# Shaping a nanobody for an alphaproteobacterial attachment protein

The starting nanobody sits against the helices of an attachment protein from Alphaproteobacteria, with its CDR3 reaching across to neighboring strands. All structures and outcomes here come from computation, not from experiment.

Target: MKCPHKSHVALVDGERFLFLRNDGQIFEPRLTMLDQPELEKTNFSAGVRNQDDAGQRGGNTDLNELAHGAAAAEWLNAQVLSGDIEQLTVIADPKTLGEMRRHYHKELESRIVGELAKDLSGEPIPAVEKALANA

Starting nanobody: QVQLQESGGGLVQAGGSLRLSCAASGTTVSTAVSGWYRQAPGKEREFVAAITIGGGLHYADSVKGRFTISRDNAKNTVYLQMNSLKPEDTAVYYCAVVEIDARRISVYEYWGQGTQVTVSS

Structure prediction before any mutation:
Amino acid sequence: MKCPHKSHVALVDGERFLFLRNDGQIFEPRLTMLDQPELEKTNFSAGVRNQDDAGQRGGNTDLNELAHGAAAAEWLNAQVLSGDIEQLTVIADPKTLGEMRRHYHKELESRIVGELAKDLSGEPIPAVEKALANA
Amino acid sequence: QVQLQESGGGLVQAGGSLRLSCAASGTTVSTAVSGWYRQAPGKEREFVAAITIGGGLHYADSVKGRFTISRDNAKNTVYLQMNSLKPEDTAVYYCAVVEIDARRISVYEYWGQGTQVTVSS
Repeated sequence: MKCPHKSHVALVDGERFLFLRNDGQIFEPRLTMLDQPELEKTNFSAGVRNQDDAGQRGGNTDLNELAHGAAAAEWLNAQVLSGDIEQLTVIADPKTLGEMRRHYHKELESRIVGELAKDLSGEPIPAVEKALANA
Repeated sequence: QVQLQESGGGLVQAGGSLRLSCAASGTTVSTAVSGWYRQAPGKEREFVAAITIGGGLHYADSVKGRFTISRDNAKNTVYLQMNSLKPEDTAVYYCAVVEIDARRISVYEYWGQGTQVTVSS
């Protein structure tokens, strides 16, 4: 897919957020990680790991993942409204992407130039570059 | 300190209705993702319904069309209206609320202690 030179890329899943810029070409992206808030997934002890404190969550809809998508979308809204984002591509799994769309400010919606509905969590940046190039 | 108090459970005949309430304190439901889970004896806890900050509604396939999640921001309370109840809906129902901090892109999950719903045939 097209990823304009110097445009931003947000990689979001239920637990991870990466804010990137394409310093490469429109069809050969080279993604540079940008400054972003210190990302911590902080859970309070009461009920936080209700299924398995060793990190298993069963295959249900997870409120945490919906909430994380919402938090990411609201952060992106703030960057757009401050003038820090002109063009944005969003990469997220379909469930997260659907939830993020419910939170987009109109100014953010107008600046989205692409969406890639794929779960690329855990992938290194070069794999994300390839996924954008091949989409 | 966040506390979630579920109420409205009880014994009801099949085909009947119940309305569950989850009163929250120490957190604000209008700026959180809220939902309901349930756990029947001998089964894993399963998702029932969610209402997101943006008003998105999510339901398990087994309850779609019968259950409605809502919230009252003035009362800081989340509701689950359960209609056309079946014996298979018998479970302990748990309220969960997940706060967000958009500045840190972080989430904080809280749970209630649960309320029993029993549907007799």

Residues are numbered sequentially along each chain, without an antibody scheme. The binder's Val33, Val98 and Ile100 cover a nonpolar stretch running from target Leu63 to Ala71, while its Ile105 nestles among target Phe17, Pro37 and Trp75. In CDR2, Thr52 hydrogen-bonds to target Glu99, and framework Tyr37 bonds to the target's backbone.

Each variant carries replacements in the binder and is compared with the parent sequence, the best design so far.

## 1. V98L and I105D

Val98 rests on target Leu63, Asn64 and Ala67, and Ile105 fills the pocket by target Phe17 and Trp75. What happens when the first grows and the second turns acidic?

Prediction: A large loss of binding, with no reliable pose. Burying a charge in a nonpolar pocket is the likely cost, though Leu98 may contribute.

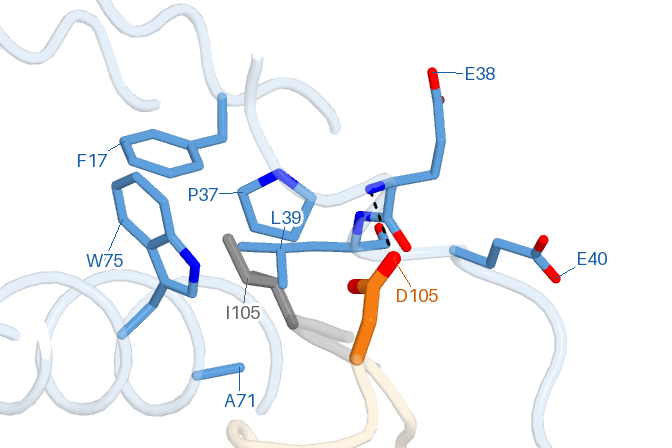
I105D near target Phe17, Pro37 and Trp75, with the old side chain gray, the new one orange and target residues blue. Dashes in these pictures mark polar contacts in a single prediction; the discussion ignores those that don't recur across predictions.

## 2. I100E and I105V

Ile100 lies over target Ala67, Ala70 and Ala71, beside the pocket holding Ile105. How do glutamate and valine fare in these places?

Prediction: The pair is expected to diminish binding. Glu100 keeps only target Ala71, and Val105 no longer reaches target Leu39. Both changes probably thin the nonpolar contact.

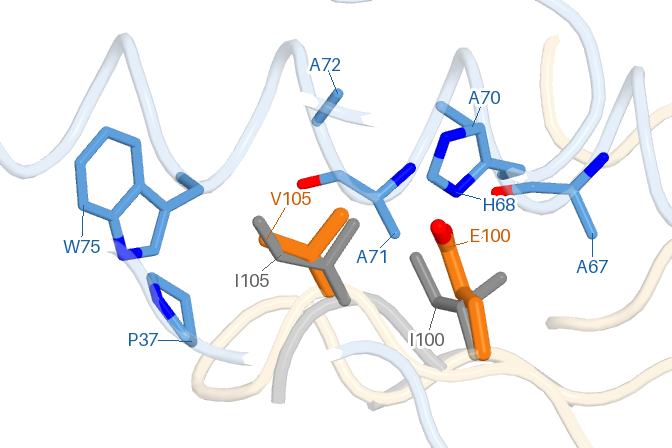
I105V and I100E beside target Pro37, Ala67, Ala71 and Trp75.

## 3. R104K and Y108M

Arg104 grazes target Glu38, and Tyr108 brushes target Thr42 and Asn43. Do lysine and methionine make a difference?

Prediction: Binding is essentially unchanged. Lys104 skims target Pro37 through Glu40, and Met108 finds no lasting partner. Neither position seems to contribute much in this pose.

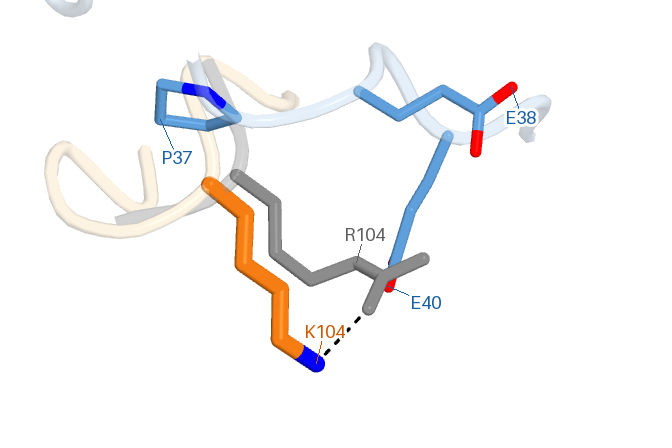
R104K beside target Pro37, Glu38 and Glu40.

## 4. S34Y and I53Q

Ser34 in CDR1 scarcely meets target Leu63, while Ile53 in CDR2 leans on target His103. What do an aromatic ring and an amide bring?

Prediction: A loss of binding. Tyr34 remains marginal and Gln53 still meets target His103, but binder Val33 loses target Leu66. The bulky tyrosine may disturb its neighbor, or glutamine may cover the histidine less well.

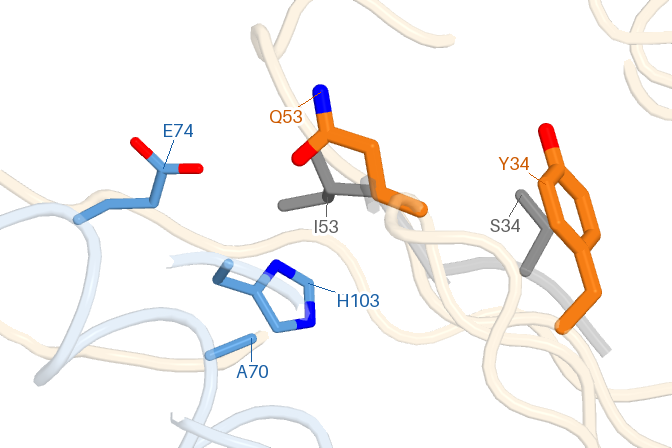
I53Q and S34Y, shown with target Ala70, Glu74 and His103.

## 5. R104Y and Y110L

Arg104 and Tyr110 make only glancing contact with target Glu38 and Ala46, respectively. What follows from tyrosine at 104 and leucine at 110?

Prediction: No appreciable change in binding. Tyr104 settles against target Glu38, Leu110 has no steady partner, and binder Phe47 and Ala50 pick up target Leu63. These additions apparently matter little or are offset.

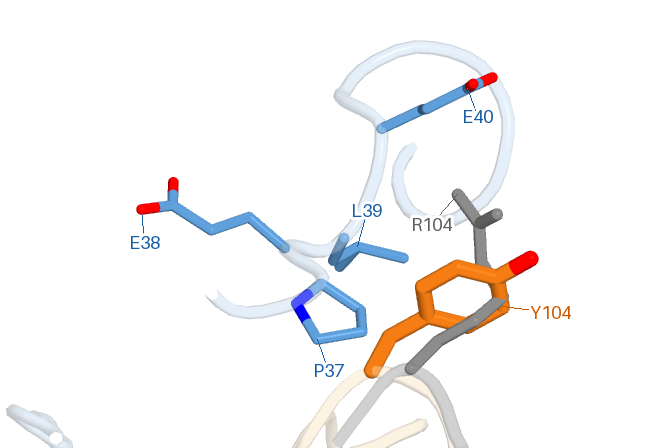
R104Y alongside target Pro37, Glu38, Leu39 and Glu40.

## 6. A96P and Y110K

Ala96 just reaches target Leu63, and Tyr110 brushes target Ala46. How does the interface respond to proline and lysine?

Prediction: Binding stays about level. Pro96 rests against target Leu63, Lys110 makes no consistent contact, and binder Ile105 loses target Leu39. Small gains and losses may cancel.

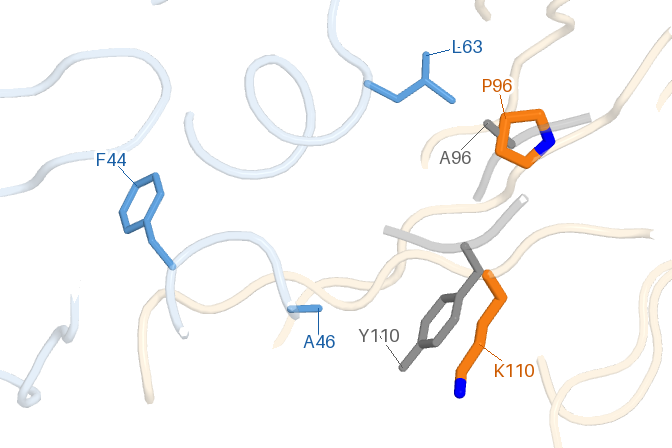
Y110K and A96P with target Phe44, Ala46 and Leu63.

## 7. T52K and I100M

Thr52 touches target Leu66 and hydrogen-bonds to target Glu99, while Ile100 covers the helix alanines. What comes of longer side chains at both sites?

Prediction: Binding drops sharply, and no dependable pose emerges. Lysine could in principle pair with the glutamate, but may be too long for the space threonine occupies. Methionine's share is unknown.

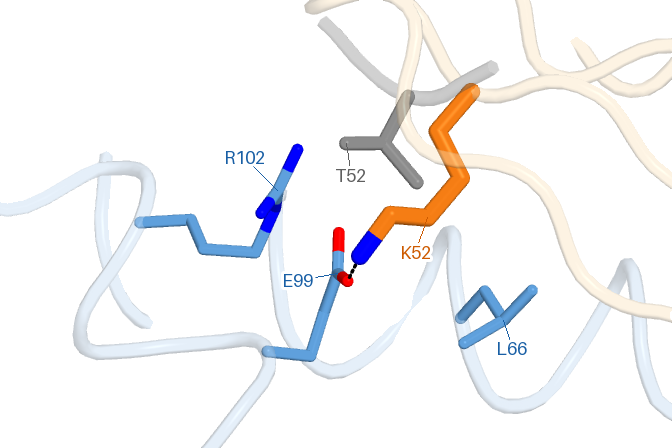
T52K near target Leu66, Glu99 and Arg102.

## 8. I105F and E109K

Ile105 occupies the nonpolar pocket. Glu109 hydrogen-bonds to target Asn64 but lies near the similarly charged target Asp62. What do a ring and a charge reversal do?

Prediction: Together they boost modelled binding, and this variant becomes the parent sequence. The pose shifts. Phe105 keeps the pocket contacts, adds target Glu38 and pairs its backbone with target Glu40. Lys109 forms salt bridges with target Asp53 and Asp62, plus backbone bonds with target Thr42 and Phe44.

A fuller pocket and attraction in place of repulsion are both plausible causes, and they seem to outweigh the helix contacts that binder Val98 and Val107 give up.

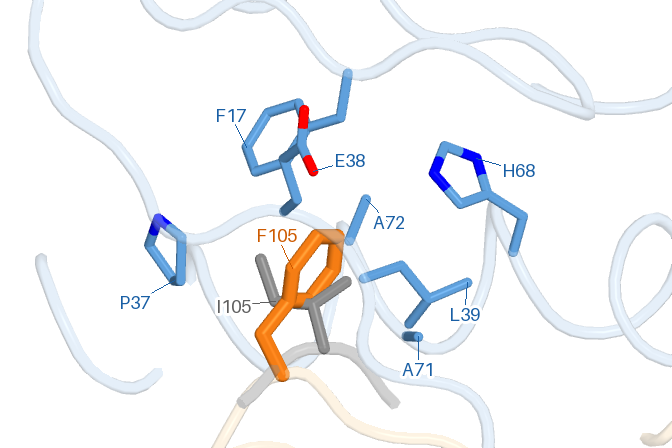
I105F among target Phe17, Pro37, Leu39, His68 and Ala71.

## 9. A96E and A102L

Ala96 sits at the edge of target Leu63, and Ala102 touches target Glu74. What is the effect of glutamate and leucine here?

Prediction: A steep loss of binding. Glu96 presses on target Leu63 and Leu102 adds target Ala71, while backbone bonds to target Asn60 and Glu99 disappear elsewhere. Since proline at 96 was tolerated earlier, charge beside the leucine is a likelier problem than size alone, though Leu102 could also be responsible.

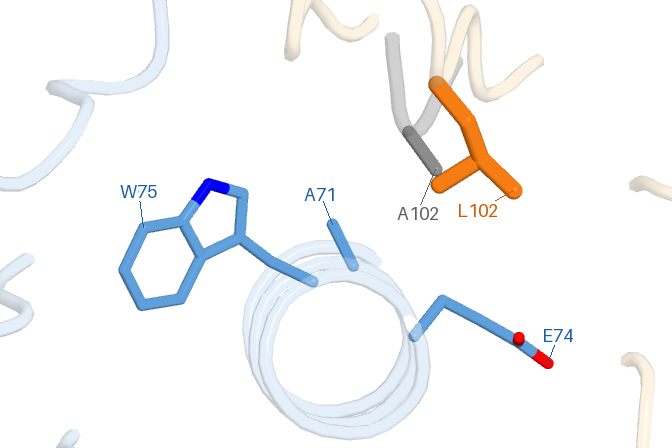
A102L beside target Ala71, Glu74 and Trp75.

## 10. A50G and G54R

Ala50 lightly touches target Leu63 and Leu66, and the backbone of Gly54 bonds to target Glu99 and Arg102. What if one shrinks and the other becomes arginine?

Prediction: The changes diminish computed binding. Arg54 forms a salt bridge with target Glu74 and lies against target Arg102 and His103, but the bond to Glu99 is gone. Gly50 retains only a faint touch on target Leu63, and binder Val33 loses target Leu66. The new bridge apparently cannot make up for these losses.

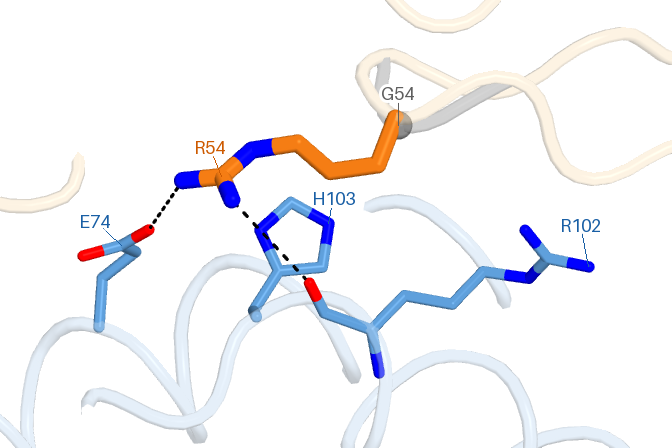
G54R with target Glu74, Arg102 and His103, the earlier binder overlaid on the variant's pose.

## 11. G35I and I100W

Gly35 hardly reaches target Leu63, whereas Ile100 lies flat on the helix alanines. How does added bulk at both positions play out?

Prediction: A loss of binding, in a different pose. Ile35 now meets target Phe27, and Trp100 lies by target Pro29, Pro126 and Lys130, hydrogen-bonding to Glu129. The relocation suggests that the original site lacks room for one or both.

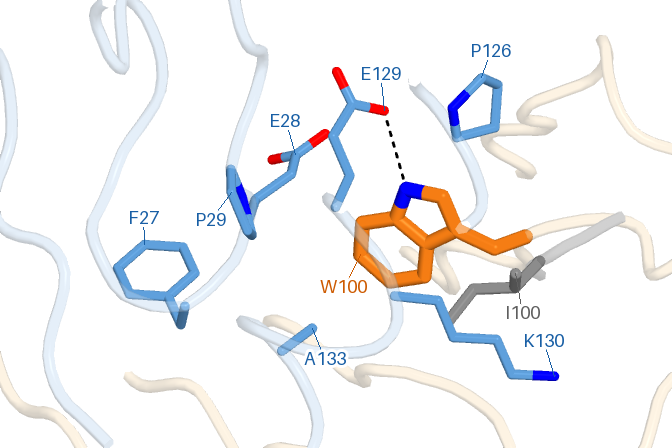
I100W near target Pro29, Pro126, Glu129 and Lys130, the earlier binder overlaid on the variant's pose.

## 12. V33K and G35P

Val33 covers target Leu63, Leu66 and Ala67, with Gly35 at the margin of that patch. Where do lysine and proline lead?

Prediction: Binding falls greatly, and the variant has no convincing pose. Lysine would bring charge onto a nonpolar surface, and proline could distort the binder's strand. Either might suffice.

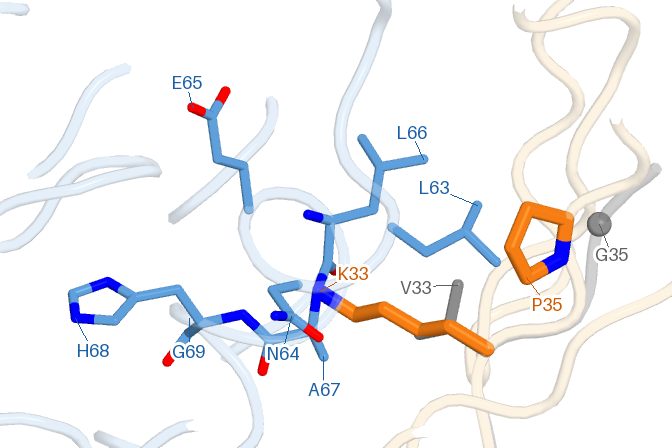
V33K and G35P by target Leu63, Leu66 and Ala67, the variant overlaid on the earlier design's pose.

## 13. G54S and Y108N

Gly54 bonds to target Glu99 and Arg102 through its backbone, and Tyr108 now rests on target Thr42 and Phe44. What do small polar side chains offer?

Prediction: A gain in binding, making this the new parent sequence. Ser54 keeps the backbone bond to target Glu99, adds a side-chain bond to it and touches target Arg102. Asn108 retains target Phe44. Elsewhere, binder Arg104 pairs with target Glu40, and Phe105 reaches target His68. Serine's hydroxyl is a plausible contributor, although the replacements are not tested separately.

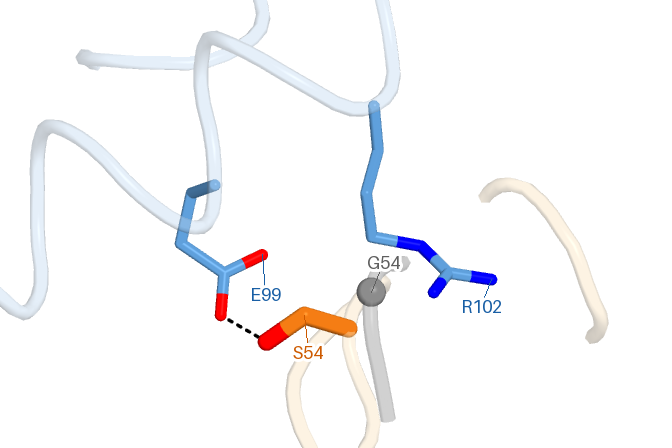
G54S next to target Glu99 and Arg102.

## 14. S54D and Y110R

Ser54 hydrogen-bonds to target Glu99, and Tyr110 now lies against target Phe44. What happens when both become charged?

Prediction: The pair greatly diminishes modelled binding. Asp54 bonds to target His103 instead of Glu99, and binder Thr52 also loses its bond to that glutamate. Arg110 still touches target Phe44. Repulsion between Asp54 and target Glu99 is the likeliest explanation.

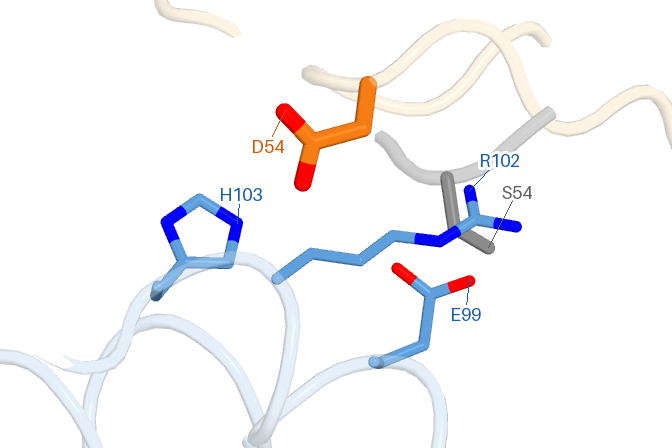
S54D among target Glu99, Arg102 and His103.

## 15. K109L and Y110H

Lys109 pairs with target Asp62 and the backbone of target Thr42 and Phe44, while Tyr110 touches Phe44. How do leucine and histidine compare?

Prediction: A loss of binding. Leu109 preserves the backbone bonds and touches target Asn43, but cannot form a salt bridge. His110 stays on target Phe44. This suggests that the charge at 109 matters beyond the backbone pairing, though histidine may share the cost.

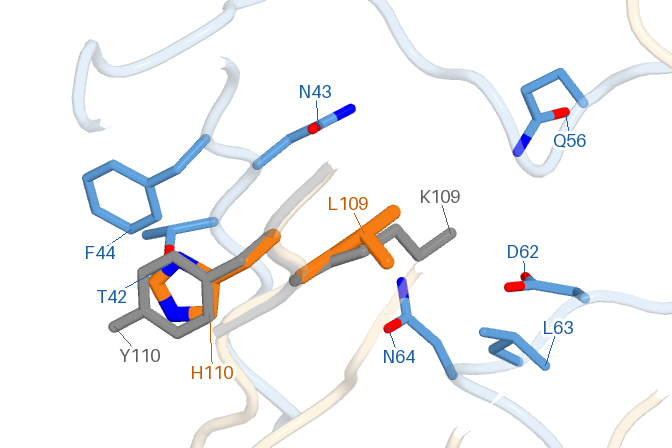
K109L and Y110H near target Thr42, Asn43, Phe44 and Asp62.

## 16. R103G and S106R

Arg103 has no persistent target contact, and Ser106 touches target Glu40. What results from glycine at 103 and arginine at 106?

Prediction: The replacements boost computed binding and are kept. The backbone of Gly103 bonds to target Glu74, and Arg106 lies against target Glu40 without an evident salt bridge. Binder Ile100 regains target Ala67, and Asn108 trades target Phe44 for a hydrogen bond to Thr42. Glycine's flexibility may help the loop settle.

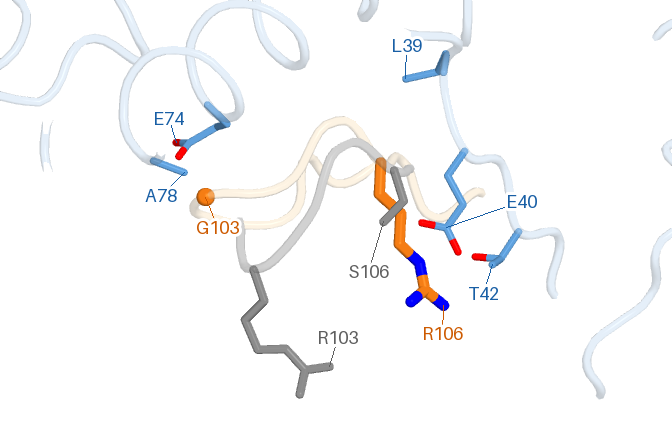
S106R and R103G with target Leu39, Glu40, Thr42 and Glu74.

## What this target wants

The best design carries G54S, R103G, I105F, S106R, Y108N and E109K. It has a confidently modelled interface and a large predicted gain in binding over the start.

Final nanobody: QVQLQESGGGLVQAGGSLRLSCAASGTTVSTAVSGWYRQAPGKEREFVAAITISGGLHYADSVKGRFTISRDNAKNTVYLQMNSLKPEDTAVYYCAVVEIDAGRFRVNKYWGQGTQVTVSS

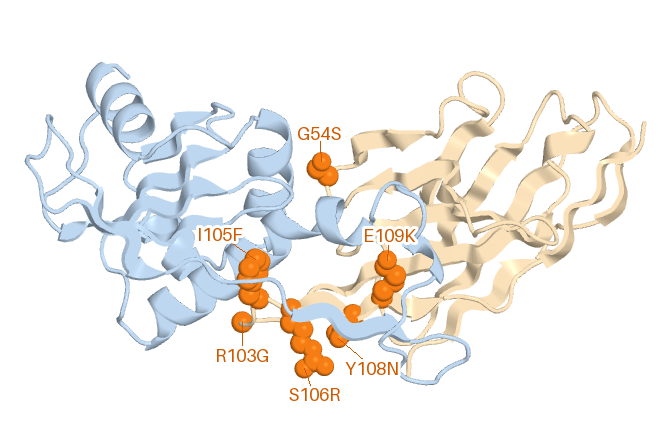
The final complex, with the target pale blue, the binder pale orange and side chains that differ from the start as orange spheres.

Because the replacements came in pairs, individual preferences remain inferences. The predictions favor compact nonpolar side chains at binder positions 33, 98 and 100, covering the target helix from Leu63 to Ala71, and phenylalanine at 105 in the pocket by target Phe17 and Trp75. They favor lysine at 109, facing target Asp53 and Asp62, and small hydroxyl-bearing residues at 52 and 54 to bond with target Glu99.

In the favored arrangement, the binder's backbone at 105, 107, 109 and 111 pairs with the target strand from Glu40 to Phe44, with glycine at 103 near target Glu74. Framework Tyr37 and Phe47 hold the target's Asn60 to Leu63 stretch.

The predictions argue against charges on the nonpolar patches, an acid facing target Glu99 or Asp62, long side chains at 52 and 54, and added bulk at 35 and 100.